Q: The target is a regulatory protein from Actinomycetes, possibly one domain of it: MRTIPVNVSAFEAWLCVMLPEPRVANPDTGELRKDRETGQTMYSVGVCAIQGRNSSVIQVTVVGEPQGLILGAPVRVSDLEATPWDRDGRSGVAWRASALAPMQAPAGGRPSSSSAASAGPGATSRGEAR

The starting nanobody, numbered sequentially like the target, is: QVQLQESGGGLVQAGGSLRLSCAASGRTSGINVTGWYRQAPGKERELVATILITGLTYYADSVRGRFTIARDNAKNTVYLQMNSLNPEDTAVYYCNALQIYIRRNKVNLYWGQGTQVTVSS

Predicted starting complex, target first:
């Protein structure tokens, strides 16, 4: 098995830490890397995955320029795959996703406690008595 | 190096309010994102709210409309105002901060020690 699907929901957060940059195919000419099937430019996005005490910054490749990403903001990561590679004694992991998008539109105003959204029941346990 | 100190946790009755504080000290320049996370016993830690240096905010669906995140830049402090608390909000609350150095392609992540919030029925 050469490509490993990643369970994105097992992570506490995915944050954009580097804005999209086009991948370069030839650094001497500046030629951009294109997806063979669609012809679109491939982009690399830095994403920080947070889980427990650990964090990892990975460079995720997508086809086409992702829109609306903001440095530091939560990112929805779709169909994340890891492809381990090993060549000439070097090894690493290539990360690809089908899409990277803002988790949600940024909140407009900063309402006080009067916001109308209903709170769902949170997942809590009874703590110690007062 | 950045140090984060949470405060404001405690015991409160259902329907009550608390305000948590996350004070940052040390080399705080370059902090772009501050977030609040919570972990209930036996559960995974979850994102509660984030605030960007620009003032943009994001909330988990479970707290939207009840919790408000805000930043006081003069004090290097981020607040989480928690209203209409219910027992399911009982957890240890952690703040974190991301320090993003784009020109060095470097990201630092810092965590506080946590503060307990207990909501009694």

A: All structures and outcomes here are computed predictions, and none has been confirmed by experiment.

Q: What do the binder mutations S29L and Y58F do?

A: Predicted affinity rises, and both are kept. In CDR2, F58 retains the tyrosine's contacts with target P74 and Q104 and adds A73 and P106 as the pose shifts. Losing the hydroxyl may suit this largely nonpolar patch. Position 29 in CDR1 has no steady contact either way, though its share cannot be separated.

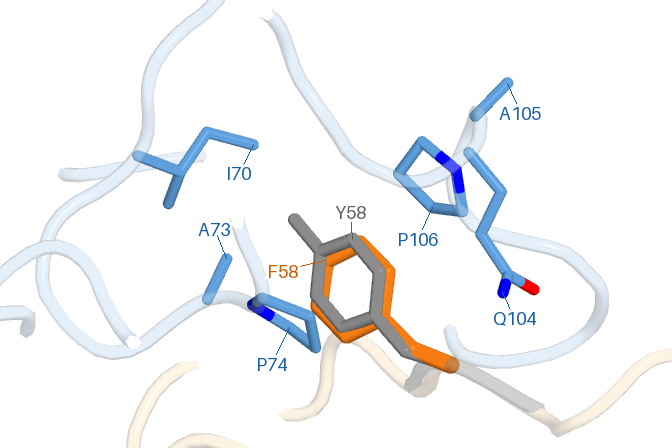
Y58F near target A73, P74, Q104 and P106, with the old side chain gray, the new one orange and target residues blue. Dashes in these pictures mark polar contacts in a single prediction; some don't hold up in repeat predictions, and the text doesn't count them.

Q: And I102P, in CDR3?

A: The candidate ranks better, so the proline stays. Both residues rest against target L71, so contacts don't explain the gain. Proline may help by stiffening the loop.

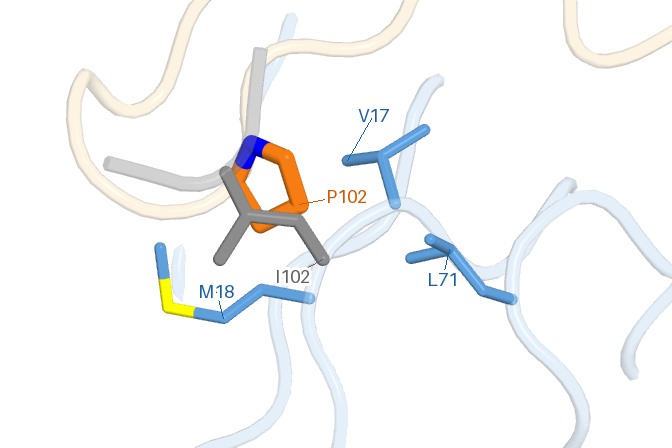
I102P beside target V17, M18 and L71.

Q: What about L52E, G55L, L56W and F58W, all in CDR2?

A: Predicted affinity falls. L52 lay against target G72 and A73, whereas E52 only grazes I70 and L71. W56 trades target P106 for I70 and A73, W58 keeps P74 and reaches M103 but loses its other partners, and L55 finds no steady contact. Binder T57 loses its backbone hydrogen bond to target A107. The added charge and bulk may fit poorly here.

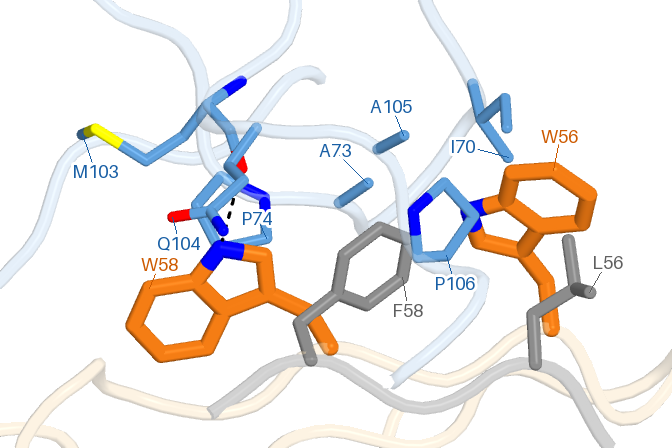
F58W and L56W with target I70, A73, P74 and M103.

Q: How do V33S, L52N and L56D fare?

A: Predicted affinity increases, making this the best design so far. V33 and L52 only packed against the target, while S33 and N52 hydrogen-bond to the backbone of its G72 and L71, respectively. D56 moves from target P106 to I70. Small polar side chains plausibly suit this exposed backbone, though the mutations share the credit.

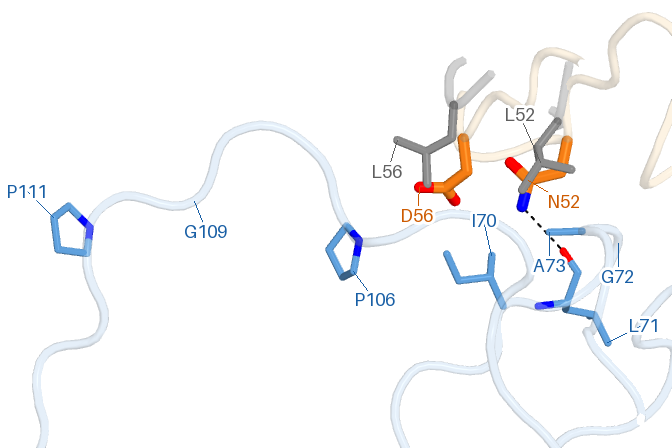
L52N and L56D along target I70, L71, G72 and A73.

Q: What comes of N32I, N52L, D56Y and F58Q?

A: Predicted affinity falls sharply. I32, L52 and Y56 spread over more of the target's I70 to A73 stretch, but the hydrogen bond to L71 disappears, as does that from binder N105 to target Q59. Q58 keeps the phenylalanine's partners without its ring. Extra hydrophobic contact apparently cannot offset these losses.

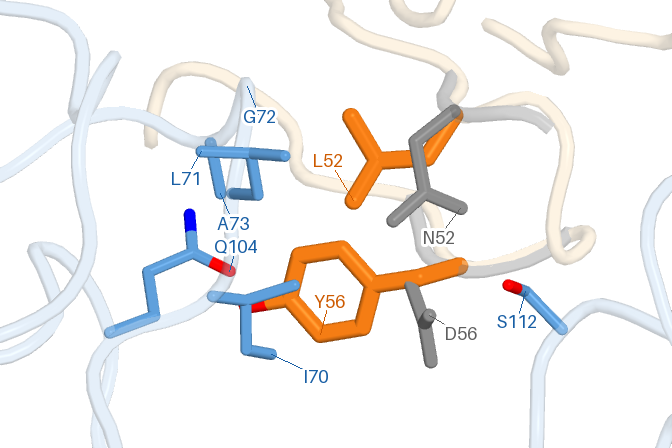
N52L and D56Y beside target I70, L71, G72 and A73.

Q: Turning to CDR3, what about L98Q and L109W?

A: This candidate ranks worse. Q98 still meets target L15, but sets a polar amide against a hydrophobic side chain. W109 keeps target S55 and loses I50, which the leucine reached. Either mismatch could be responsible.

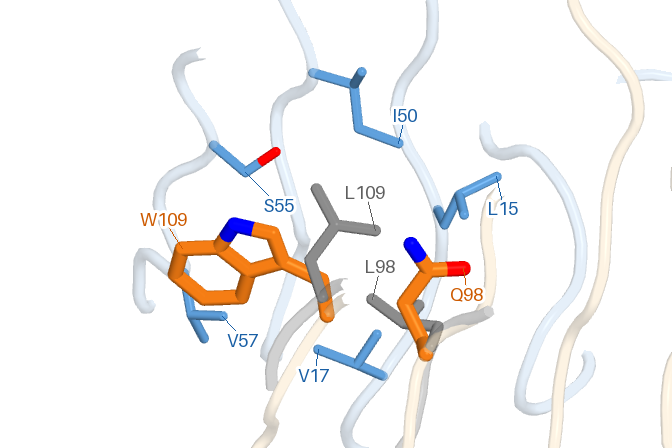
L109W and L98Q near target L15, I50 and S55.

Q: And L29S, N52T, D56L and F58Y?

A: Predicted affinity is essentially unchanged, so none is adopted. T52 gives up the hydrogen bond to target L71 and sits against A73. L56 and Y58 keep their predecessors' partners, and S29 stays off the interface. That bond seems dispensable with threonine here, unless the mutations offset one another.

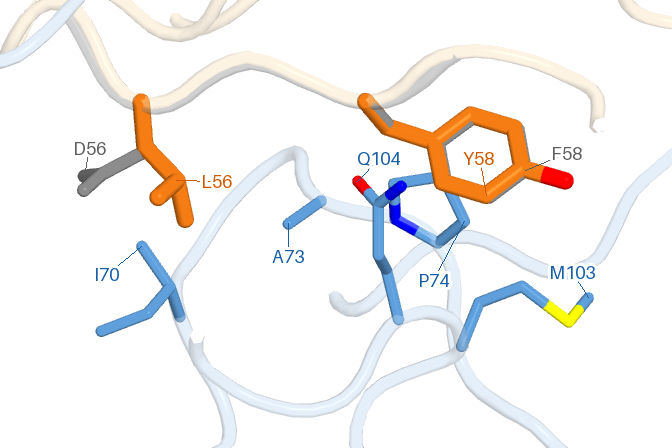
F58Y and D56L with target I70, P74, M103 and Q104.

Q: What happens with N52L, D56L and K106E?

A: Predicted affinity decreases. L52 swaps the hydrogen bond to target L71 for packing along I70, G72 and A73. L56 only brushes I70, and CDR3 position 106 has no steady contact with either charge. The previous candidate carries L56 without a net loss, which points toward L52 or E106.

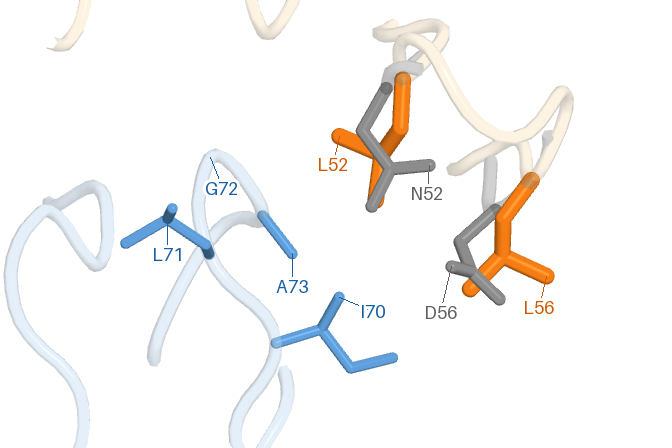
N52L and D56L against target I70 to A73.

Q: How about T34N, Y59F and N105R?

A: The ranking hardly moves, and they are not kept. Position 34 makes no steady contact. Binder residue 59 bonds to target Q104 through its backbone, which phenylalanine preserves. R105 exchanges the hydrogen bond to target Q59 for packing on M18, possibly an even trade.

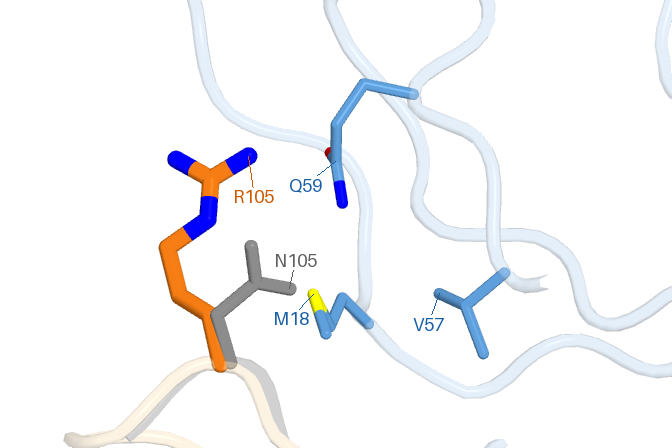
N105R near target M18, V57 and Q59.

Q: What do F58L, Y59I, V107L and L109E give?

A: The candidate ranks far worse. The complex cannot be modelled with confidence, so the new contacts are unknown. Previously, V107 lay against target V17 and V57, and L109 against I50 and S55. A charge beside I50 or the loss of the F58 ring could be costly, but neither is isolated.

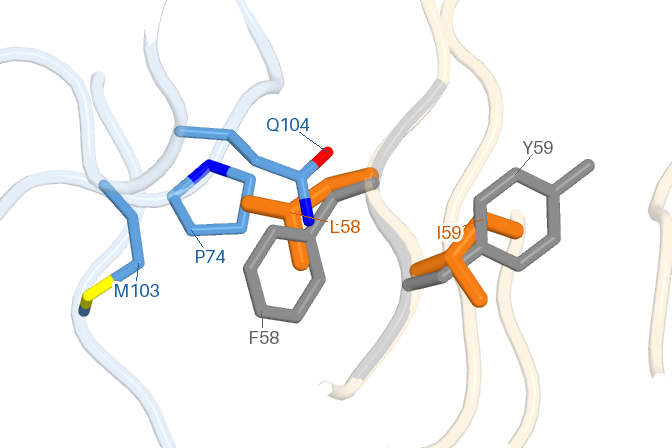
F58L and Y59I laid onto the earlier pose, near target P74, M103 and Q104.

Q: What does N52L do alone?

A: Predicted affinity falls. Leucine covers target I70, G72 and A73 but cannot hydrogen-bond to L71. The pose shifts, and binder D56, R64 and N105 lose their contacts with target I70, Q104 and Q59. Since threonine seems tolerated without the L71 bond, leucine's bulk or lack of polarity is the likelier problem.

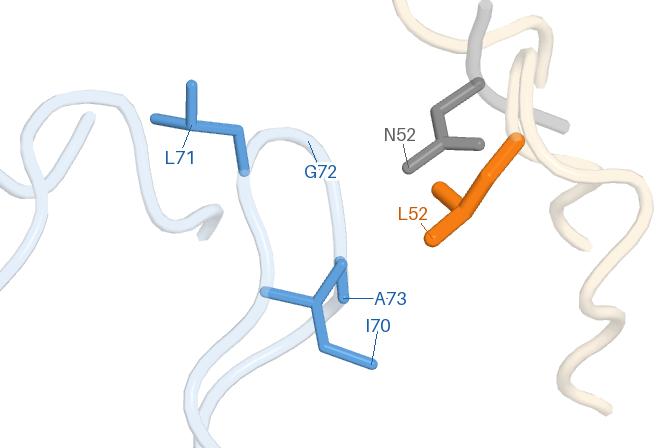
N52L beside target I70, L71, G72 and A73.

Q: And N32S, T50V, F58W and Y59K?

A: Together they rank worse. S32 lets go of target L71, and V50 touches P74 just as threonine did. W58 gains a hydrogen bond to the target's M103 backbone, but both it and K59 lose Q104. Releasing Q104 may outweigh the new bond.

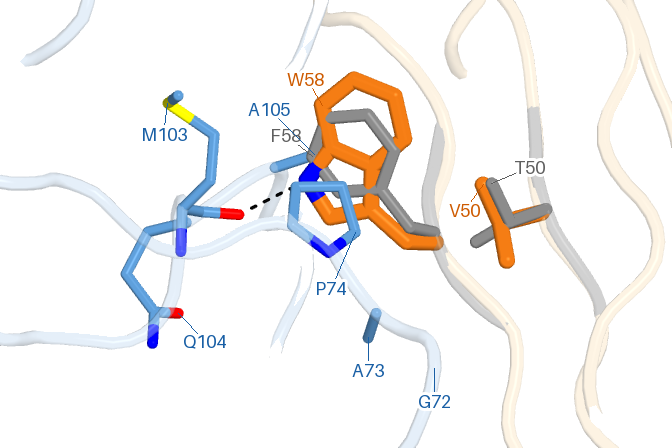
F58W and T50V around target P74, M103 and Q104.

Q: What about T34N by itself?

A: Predicted affinity holds about level, and the threonine remains. Neither residue at this CDR1 position steadily touches the target, consistent with little effect.

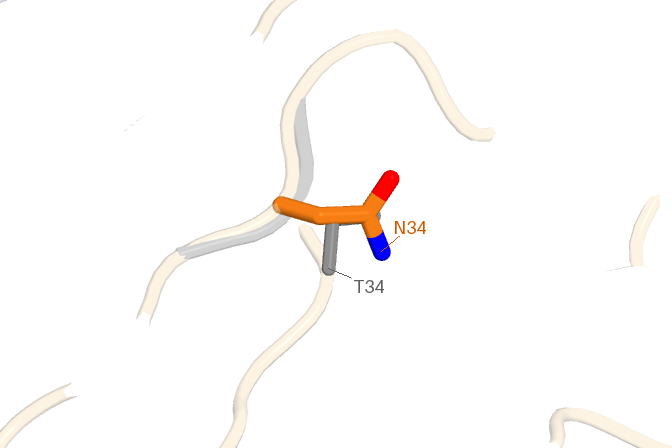
T34N, with no target residue close enough to draw.

Q: How do N32D, N52T, Y59F and N105R fare?

A: Predicted affinity rises, and all four are carried forward. D32 leaves target L71 and just grazes S125. T52 trades the L71 hydrogen bond for packing on G72 and A73, F59 keeps only faint contact with target Q104, and R105 leans on target Q59 instead of bonding to it. These contacts don't explain the gain. Only N32D is new, the others having appeared in neutral candidates, but the combination could be what matters.

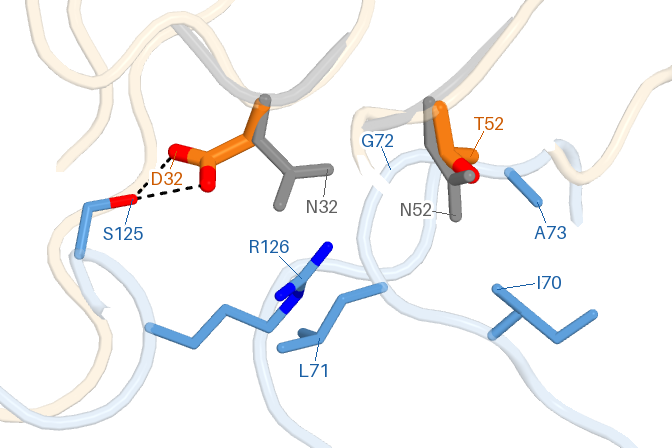
N52T and N32D with target L71, G72, A73 and S125.

Q: What follows from L29E, K106S and L109Y?

A: Predicted affinity decreases. E29 makes no steady contact, and S106 skims target V57 as lysine did. Y109 hydrogen-bonds to the target's R53 backbone and lies along R53, N54 and S55, but leaves I50. As with tryptophan, a large ring may fit this spot less well than leucine.

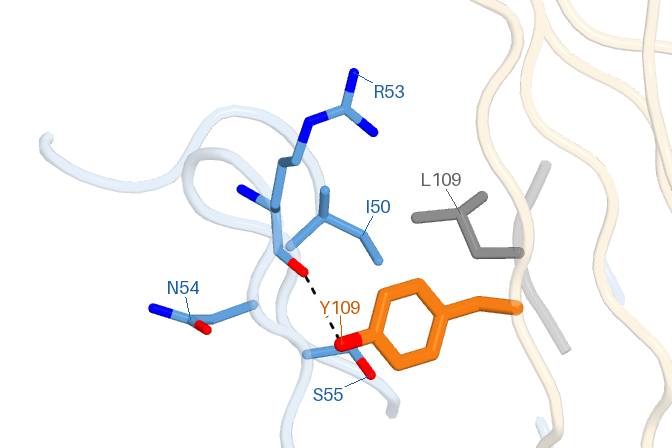
L109Y near target I50, R53, N54 and S55.

Q: Which design comes out best overall?

A: The one that gained N32D, N52T, Y59F and N105R, and also carries S29L, V33S, L56D, Y58F and I102P. It ranks far better than the start, with a confidently predicted interface: QVQLQESGGGLVQAGGSLRLSCAASGRTLGIDSTGWYRQAPGKERELVATITITGDTFFADSVRGRFTIARDNAKNTVYLQMNSLNPEDTAVYYCNALQIYPRRRKVNLYWGQGTQVTVSS

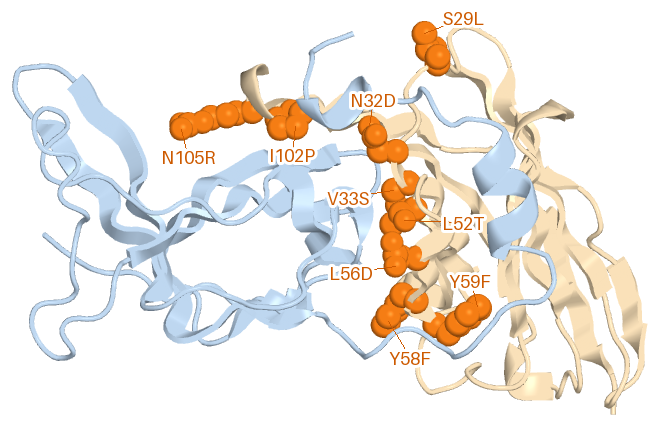
The final complex, with the target pale blue, the binder pale orange and side chains that differ from the start as orange spheres.

Q: What does this target want from a binder?

A: Along target I70 to A73, the predictions favor small polar side chains: serine at binder position 33, bonded to the G72 backbone, and threonine or asparagine at 52. At 58 they favor phenylalanine against target P74, M103 and Q104, with tyrosine apparently tolerated.

In CDR3, the best design keeps aliphatic residues on the target's hydrophobic strands: I100 on V17 and L71, V107 on V17 and V57, and L109 on I50. Proline is favored at 102. Framework R45 forms a salt bridge with target E12 and Y37 rests on target A13, though neither is varied.

The clearest thing to avoid is leucine in place of a small polar residue at 52. Replacing L109 with a ring or a charge, or F58 with tryptophan or a nonaromatic residue, also accompanies lower predicted affinity, though always alongside other mutations.